Designing a small protein binder for Bacillus subtilis YxkA

The binder covers a surface of YxkA, an uncharacterized Bacillus subtilis protein, made up of a largely nonpolar helical stretch, a few strand residues and several loops. Those loops offer prolines, exposed backbone groups and some acidic side chains.

Target sequence: MNIYVEANPYLHDKYSKYADEKYKREGNPFVSFPIHFDDIPSGAKTLALTFIDHDAIPVCGFSWIHWTAANIPAYIGELPEHASEERQDLMIQGQNSFASPLAGSNDPKVIHQYCGPTPPDKDHAYTLTVYALDAELNLQPGFYLNELYQEMKEHILAETSIELLARV

The starting design is a minibinder of 69 residues, with three helices and a C-terminal tail.

Starting binder sequence: QEETIDEIVEELEKEAEKEMKEKGKEDEATKERLSLQLQLARHMLKRGMSKETVIKIFFSAGVLGKLKF

A model of the two together, with the target as the first chain:
């Protein structure tokens, strides 16, 4: 299983820190990047994804969750640009770390969909992981990452990660 | 002369209280977030992060600013 996101070498500004203000809510980029999927294993029914900043650990003591989604049709080939908000019919989305009191958002359009990179100290590598699953998962909108991991248990056919750079 | 960690945090607390009052942003959610940001900033100062770096990371959008990720 292969995943591709256009970056050269950085994730495009539209999806990250230097996005135009019309593409931000509460200072957070809200336009999700396109994702291309290739070589999906036989028997896959859905995809799930996580987008997590492990380079946030030196900043706040823990990794920062930017996006989680599940129940994406395995045969889709591509999630188009802005799918997180414009194609919510294609996926169910979890709660990201911006719901933490440390970030202080309670807006579902920030905390329950893609919230783009804005690295504060240096360039960060954000880890995009895609899972190919043999089942549709029993999740509610706003699910937590630990609930996603529990529901994926024994359903994972393939798992692929890439790192996406966002500039300081 | 170097500032102590307590002096740095106290200065930031005083500025935040003043700005919250001036801008009418004394709601409980804002107070809770800033309290947590200041606690985290104090912790990072104790771990050796400089005042300049703490301000750059935790208060880049001003003393009421949200932490970036």
């Amino acid at each position: 299983m292969n995943i591709y996101v256009e970056a050269n070498p950085y994730l495009h500004d539209k999806y990250s820190k230097y996005a135009d203000e019309k593409y931000k809510r509460e200072g957070n980029p809200f336009v999700s990047f396109p994702i291309h999927f290739d070589d999906i294993p036989s028997g896959a029914k859905t995809l799930a994804l996580t987008f997590i900043d492990h380079d946030a650990i030196p900043v706040c003591g823990f990794s920062w969750i930017h996006w989680t989604a599940a129940n994406i049709p395995a045969y889709i080939g591509e999630l188009p640009e802005h799918a997180s908000e414009e194609r919510q019919d294609l996926m169910i989305q979890g709660q990201n770390s911006f719901a933490s009191p440390l970030a202080g958002s309670n807006d579902p359009k920030v905390i329950h969909q893609y919230c783009g990179p804005t690295p504060p100290d240096k360039d960060h590598a954000y880890t995009l992981t895609v899972y190919a699953l043999d089942a549709e998962l029993n999740l509610q909108p706003g699910f937590y990452l630990n609930e996603l991991y529990q529901e994926m248990k024994e359903h994972i056919l393939a798992e692929t990660s890439i790192e996406l750079l966002a500039r300081v | 002369q170097e500032e102590t960690i307590d002096e740095i945090v106290e200065e930031l607390e005083k500025e935040a209280e003043k700005e919250m009052k001036e801008k009418g942003k004394e709601d409980e959610a804002t107070k809770e977030r800033l309290s947590l940001q200041l606690q985290l900033a104090r912790h990072m100062l104790k771990r050796g992060m400089s005042k300049e770096t703490v301000i750059k990371i935790f208060f880049s959008a001003g003393v009421l600013g949200k932490l970036k990720f």

All structures and binding effects here are computed predictions, and experiments might show otherwise. Every mutation is made in the binder, and each mutant is built on and compared with the best design so far.

Thr53, in the binder's third helix, has no steady contact with the target. Is Thr53Leu predicted to improve on the starting design?

Result: No, it is on par and is not kept. Leu53 also stays clear of the target. Elsewhere the tail gains contacts with target Pro120 and His66, while binder Leu40 and Leu67 leave target Leu102, changes that may cancel.

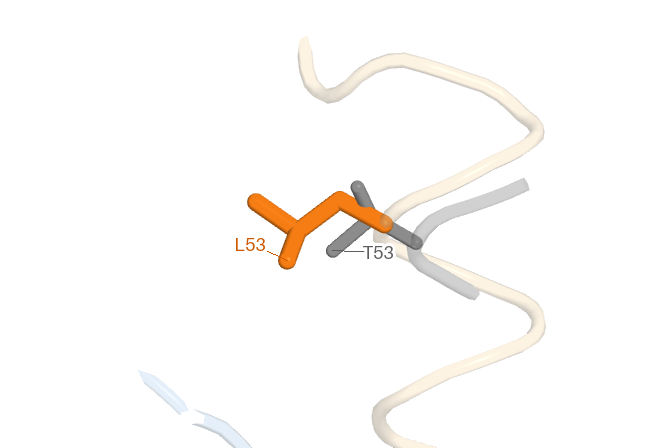
Thr53Leu, with the old side chain gray and the new one orange; target residues, blue in these close-ups, are too distant to appear here. In every panel, a dashed line is a polar contact in that particular model; only those that persist from model to model count as bonds in the text.

Lys56, in the third helix, grazes target Pro120 and Asp121. If we make Lys56Tyr, do we lose affinity?

Result: No, predicted affinity holds, but without a gain Lys56 stays. The tyrosine's position is uncertain, so contacts cannot explain the tolerance.

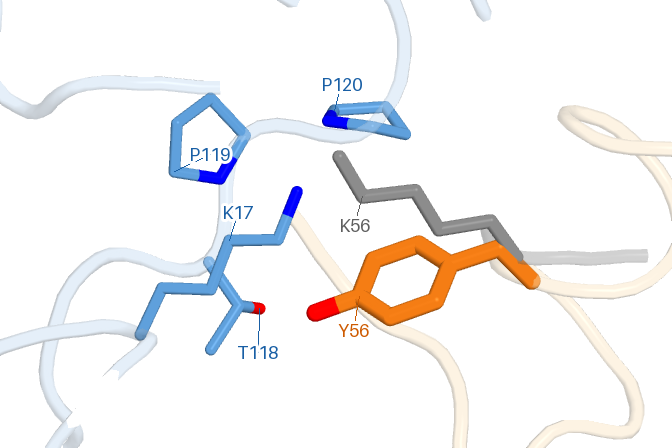
Lys56Tyr with target Lys17, Thr118, Pro119 and Pro120.

Phe69 ends the tail, resting against target Cys60, Trp64 and Phe98 while its backbone hydrogen-bonds to target Thr118. Is Phe69Trp expected to keep, gain or lose binding?

Result: It is likely to keep it, and Phe69 is retained. The tryptophan cannot be placed reliably, but a larger aromatic ring appears to offer no advantage.

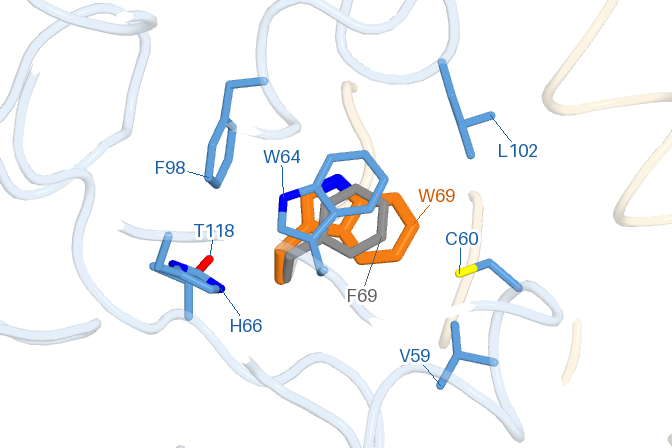
Phe69Trp with target Cys60, Trp64, His66, Phe98 and Thr118.

Lys68, in the tail, lightly touches target Gly27, Thr118 and Pro120. Is the binder worse after Lys68Asp?

Result: Yes, it is predicted to bind worse, so Lys68 stays. The new contacts are unclear. A negative charge may be unwelcome near target loops that carry Glu26 and Asp121.

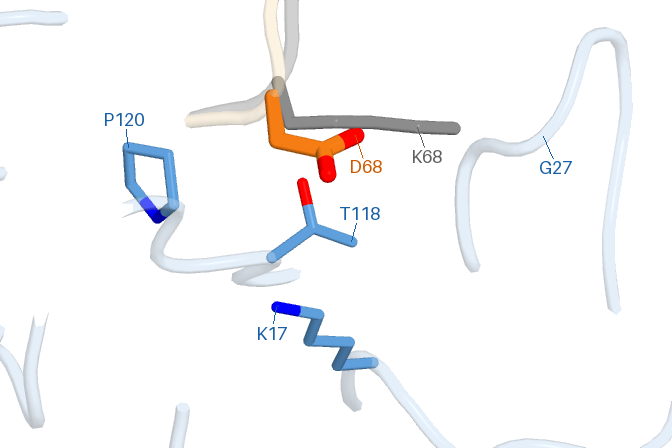
Lys68Asp with target Lys17, Gly27, Thr118 and Pro120.

Binder Glu13, His43 and Thr53, in the first, second and third helices respectively, make no lasting target contact, while loop residue Met49 brushes target Pro58. Is the combination of Glu13Lys, His43Trp, Met49Phe and Thr53Glu an improvement?

Result: No, it is modelled as on par and is set aside. Trp43 reaches target Cys60 and Gly61, Phe49 still only brushes Pro58, and Lys13 and Glu53 stay off the interface. Other binder residues pick up target Pro58 and Val59, but contacts with target Phe98, Pro101 and Ala103 are lost, perhaps offsetting the gains.

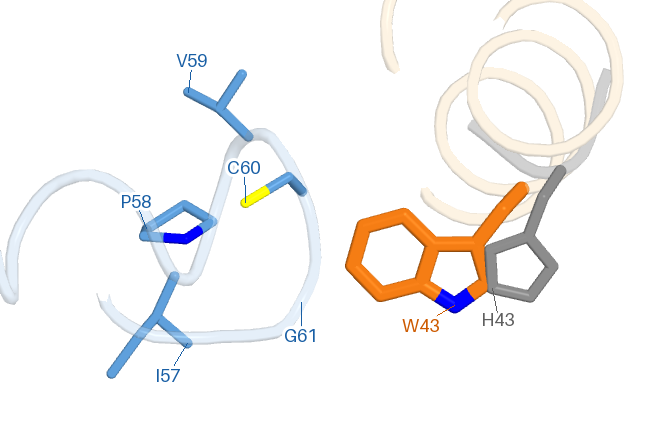
His43Trp with target Ile57 through Gly61.

Arg33, in the second helix, lies against target Leu102 and Ala103. If we make Arg33Ile, do we lose affinity?

Result: Yes, computed affinity falls, and Arg33 stays. No dependable pose emerges. Isoleucine lacks arginine's reach and charge, and it branches close to the backbone, which may suit the helix less well.

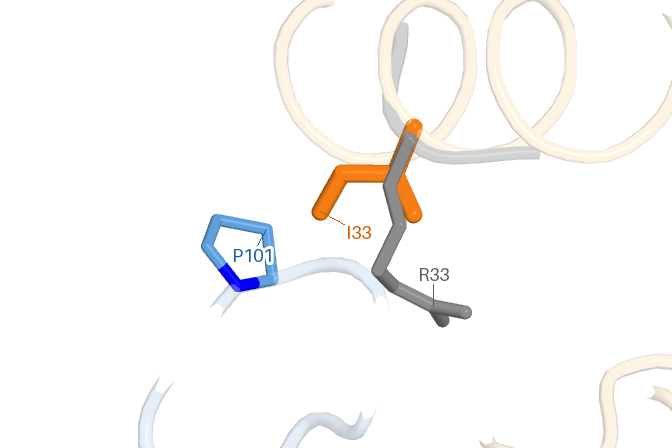
Arg33Ile with target Pro101.

Met44, in the second helix, contacts target Cys60. Binder Glu13 and His43 have no steady target partner, and Met49 just reaches target Pro58. Should Glu13Lys, His43Trp, Met44Gln and Met49Phe together keep, gain or lose binding?

Result: A slight gain is predicted, and all four are carried forward. Trp43 spreads over target Pro58 through Gly61, Gln44 hydrogen-bonds to the backbone of target Val59, and Phe49 meets target Pro58 and Val59. Lys13 remains off the interface. Elsewhere, hydrogen bonds form to the backbone of target Leu102 and Glu26, while some packing along target Pro101 to Ala103 disappears.

A broad ring beside an amide plausibly suits a patch with both nonpolar surface and exposed backbone. This mutant differs from the earlier Trp43 combination at both positions 44 and 53, however, so no single mutation earns the credit.

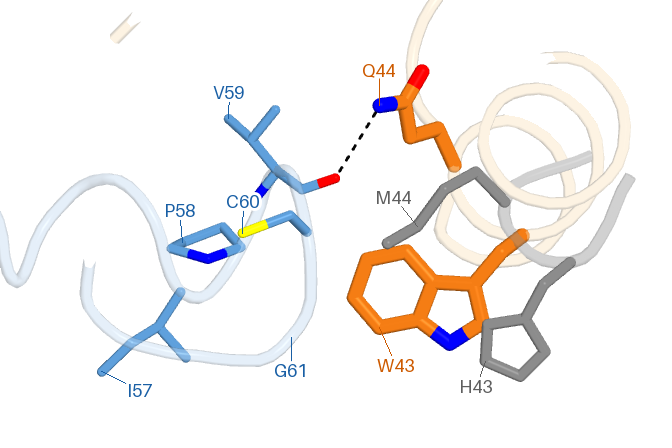
His43Trp and Met44Gln with target Ile57 through Gly61.

Phe49, in the loop between the second and third helices, now rests on target Pro58 and Val59. Is the binder worse after Phe49Val than the best design so far?

Result: No, it is predicted to bind better, and Val49 is adopted. Valine has no steady target contact, but the interface shifts. Binder Lys68 trades target Glu26 for Gly27 and Thr118, binder Phe69 gains packing with target Phe98, and the hydrogen bonds to target Leu102 vanish. These exchanges do not clearly explain the gain, though a smaller loop residue may let the binder settle more comfortably.

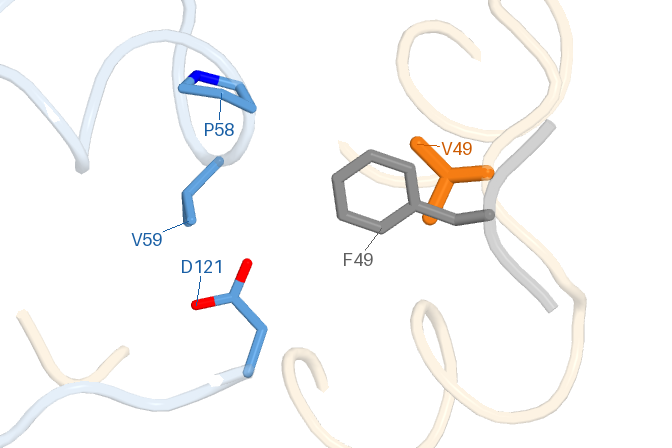
Phe49Val with target Pro58, Val59 and Asp121.

Glu19 sits in the binder's first helix, off the interface. Is Glu19Leu an improvement over the best design so far?

Result: No, computed binding is on par, and Glu19 stays. Leucine does not reach the target either, which probably explains the lack of effect despite small contact shifts elsewhere.

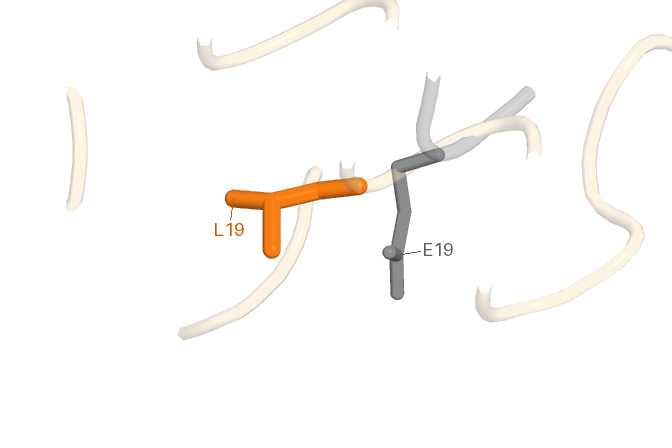
Glu19Leu, with no target residue near enough to draw.

Trp43, in the second helix, covers target Pro58, Cys60 and Gly61. If we make Trp43Phe, do we lose affinity?

Result: Yes, predicted affinity falls, so Trp43 is retained. Phenylalanine keeps target Cys60 and Gly61 but misses Pro58, and new contacts from binder Arg47, Lys66 and Leu67 do not compensate. Tryptophan's larger ring system seems to span this patch better.

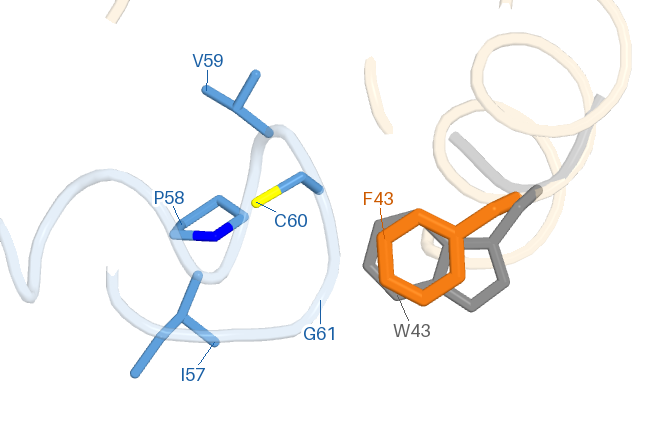
Trp43Phe with target Ile57 through Gly61.

Ser60, in the third helix, skims target Pro120. In the tail, Lys66 forms a salt bridge with target Glu26 and contacts Ala103 and Gly104, Lys68 engages target Gly27 and Thr118, and Phe69 contacts target Cys60, Trp64, Phe98, Thr118 and Tyr126. Are Ser60Ile, Lys66His, Lys68Met and Phe69Met together expected to keep, gain or lose binding?

Result: A large loss is expected, and none is kept. The pose is unresolved. Removing both tail lysines probably weakens attraction to target Glu26, but the four effects cannot be separated.

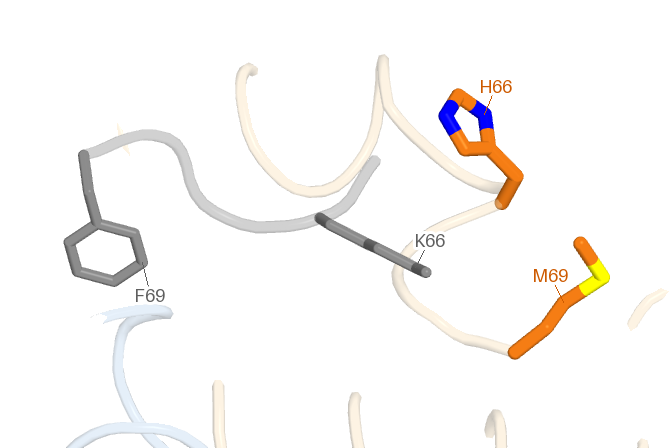
Phe69Met and Lys66His, with no target residue near enough to draw.

Leu36, in the second helix, contacts target Pro101. In the third helix, Lys56 grazes target Pro120, Asp121 and Val168, and Ile57 sits against target Val59, Pro120 and Asp121. Binder Phe69 lies by target Cys60, Trp64 and Phe98. Is the binder worse after Leu36Ile, Lys56His, Ile57His and Phe69Tyr?

Result: Yes, modelled binding is worse, and the set is dropped. The new side chains have no reliable placement. Added polarity at positions 57 and 69, or altered shape at 36, could disturb nonpolar packing.

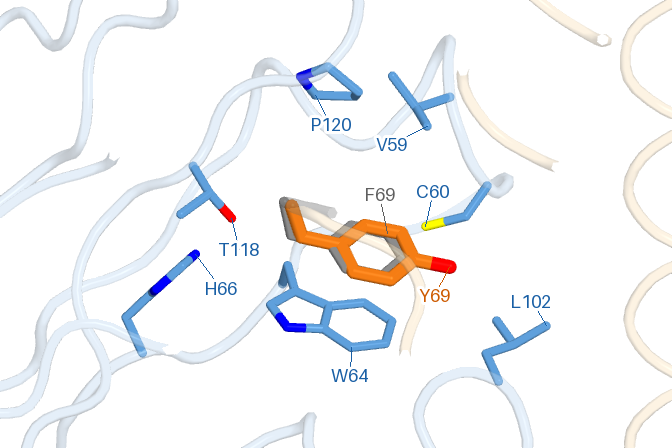
Phe69Tyr with target Val59, Cys60, Trp64, His66 and Thr118.

Binder Arg33 now only grazes target Pro101. Is Arg33Val an improvement?

Result: No, it is a predicted step backward, and Arg33 stays. Valine lightly touches target Pro101 and Leu102. Despite some added contacts elsewhere, binder Lys66 loses its salt bridge to target Glu26. As with isoleucine, lost charge or a branched residue in the helix may matter more than direct contact.

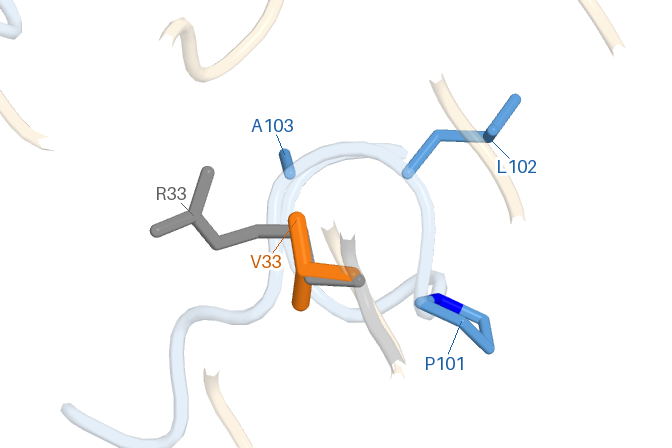
Arg33Val with target Pro101, Leu102 and Ala103.

Binder Leu36 leans on the ring of target Pro101. If we make Leu36Met, do we lose affinity?

Result: Probably yes, though the predicted fall is uncertain, and Leu36 stays. Methionine still meets Pro101, and binder Lys56 gains target Pro120, so the contacts do not explain a loss. The more flexible side chain may cost more to hold in place.

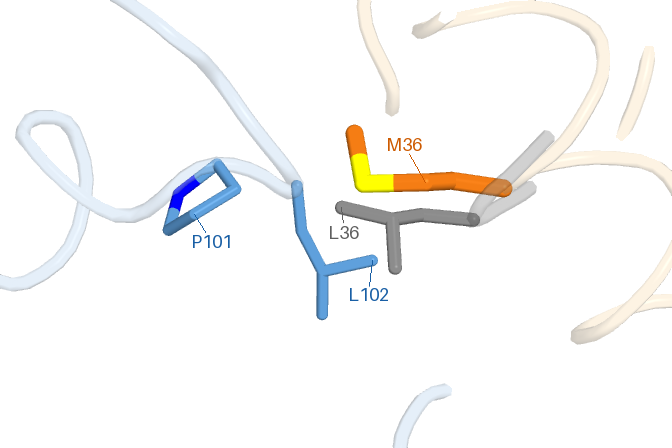
Leu36Met with target Pro101 and Leu102.

Along the second helix, Arg33 brushes target Pro101, Leu36 rests on it and Leu40 contacts target Cys60. Binder Thr53 just reaches target Asp121. Should Arg33Trp, Leu36Ile, Leu40His and Thr53Lys together keep, gain or lose binding?

Result: They are predicted to lose a great deal and are discarded. No trustworthy pose is available. Changing successive turns of the helix, including a polar histidine at a nonpolar contact, may spoil its fit, but no one mutation can be blamed.

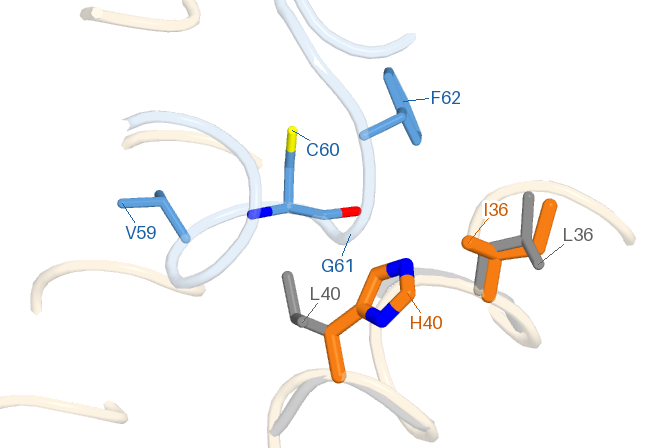
Leu40His and Leu36Ile with target Val59, Cys60, Gly61 and Phe62.

Ile57, in the third helix, bridges target Val59 and the target loop at Pro120 and Asp121. Is the binder worse after Ile57Arg?

Result: Yes, it is computed to bind worse, so Ile57 stays. Arginine could in principle pair with Asp121, but its placement is uncertain. The valine and proline probably favor a compact nonpolar partner.

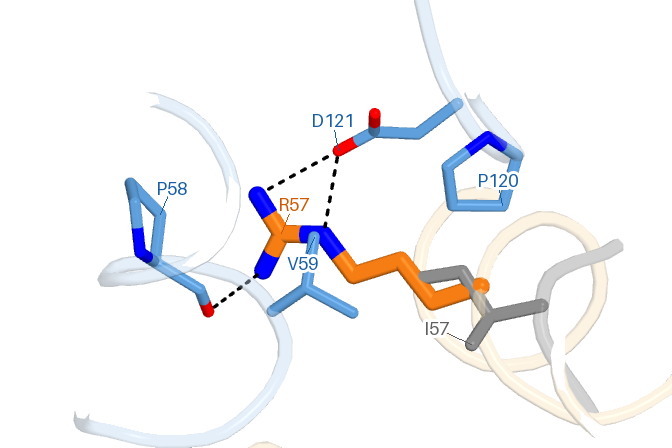
Ile57Arg with target Pro58, Val59, Pro120 and Asp121.

Binder Phe69 sets its ring against target Cys60, Trp64 and Phe98, with backbone hydrogen bonds to target Thr118 and Tyr126. Is Phe69Ile an improvement over the best design so far?

Result: Yes, a large improvement is predicted, and Ile69 is carried forward. It keeps target Trp64 and the bonds to Thr118, and meets target Asp53, Ala56 and Val59 in place of the other partners. Binder Leu67 gains target Trp64, and both it and binder Gln37 hydrogen-bond to the backbone of target Leu102, while binder Lys68 releases target Gly27 and Thr118.

A branched aliphatic side chain may fit this site better than a flat ring, helping the whole tail to settle. Since tryptophan roughly matches phenylalanine, shape seems a better explanation than size alone.

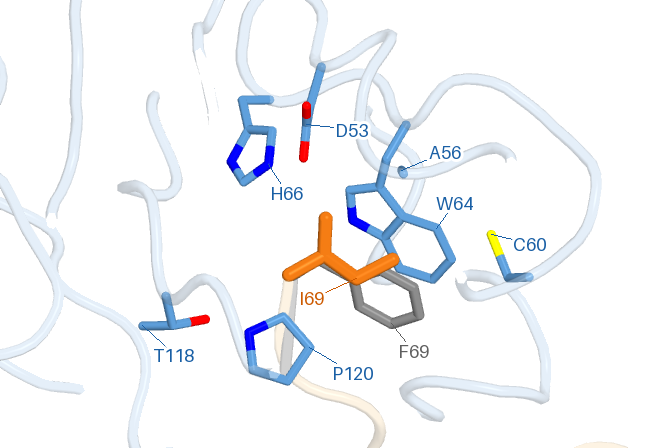
Phe69Ile with target Asp53, Ala56, Cys60, Trp64 and Thr118.

In the second helix, Glu28 has no steady target contact, Trp43 covers target Pro58, Cys60 and Gly61, and Gln44 bonds to the backbone of target Val59. Binder Ile69 occupies the site beside target Trp64. If we make Glu28Gln, Trp43Ile, Gln44Arg and Ile69Phe, do we lose affinity?

Result: Yes, predicted affinity falls sharply, and none is adopted. The new contacts cannot be read with confidence. The single mutants suggest that restoring Phe69 and shrinking Trp43 both contribute, though their shares are unknown.

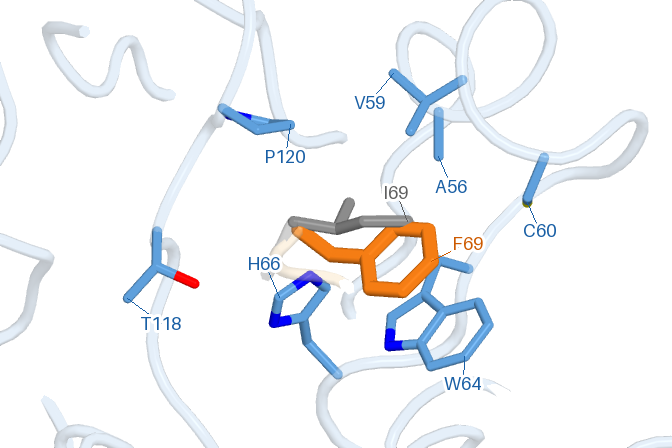
Ile69Phe with target Ala56, Val59, Cys60, Trp64 and Thr118.

Glu2, in the binder's N-terminal loop, makes no lasting target contact. Is Glu2Lys expected to keep, gain or lose binding?

Result: It is likely to keep it, and Glu2 stays. Lys2 is also away from the target, which probably makes the charge reversal harmless, although binder Ile69 loses touch with target Val59.

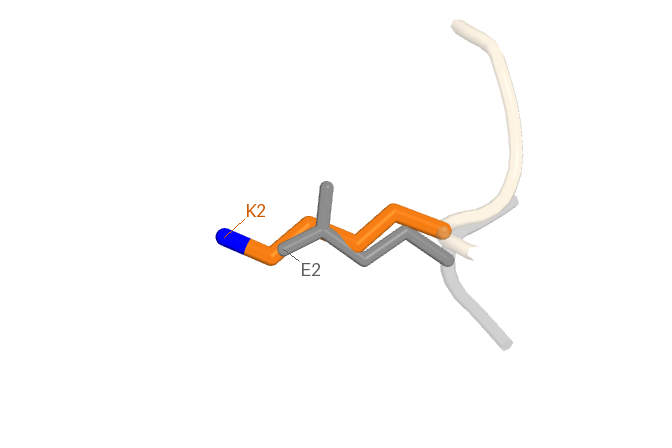
Glu2Lys, with no target residue near enough to draw.

The best design overall carries Glu13Lys, His43Trp, Met44Gln, Met49Val and Phe69Ile. It is predicted to bind far better than the starting design, with moderate confidence in its modelled interface.

Final binder sequence: QEETIDEIVEELKKEAEKEMKEKGKEDEATKERLSLQLQLARWQLKRGVSKETVIKIFFSAGVLGKLKI

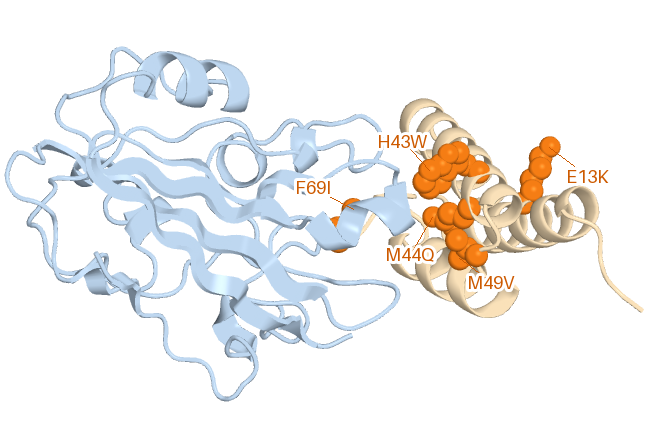
The whole final complex, with the target pale blue, the binder pale orange and side chains that differ from the start as orange spheres.

Against YxkA, the predictions favor an interface carried by the binder's tail and its second and third helices. In the tail, they prefer isoleucine at position 69 and retain Leu67, both against target Trp64, with backbone hydrogen bonds to target Thr118 and Leu102. Binder Lys66 and Lys68 supply positive charge near target Glu26.

On the helices, they favor a broad tryptophan at 43 over target Pro58, Cys60 and Gly61, a nonpolar isoleucine at 57, arginine at 33 and probably leucine at 36. Binder Leu40 adds packing, and Gln37, Gln44 and Lys56 bond to the target backbone, though their individual value is not established. At loop position 49, a small valine does better than phenylalanine despite touching the target less.

The predictions argue against aspartate at 68, arginine at 57, valine or isoleucine at 33, a smaller ring at 43 and a return to an aromatic residue at 69. The single mutations at binder positions 2, 19 and 53, which make no steady target contact, bring no predicted benefit.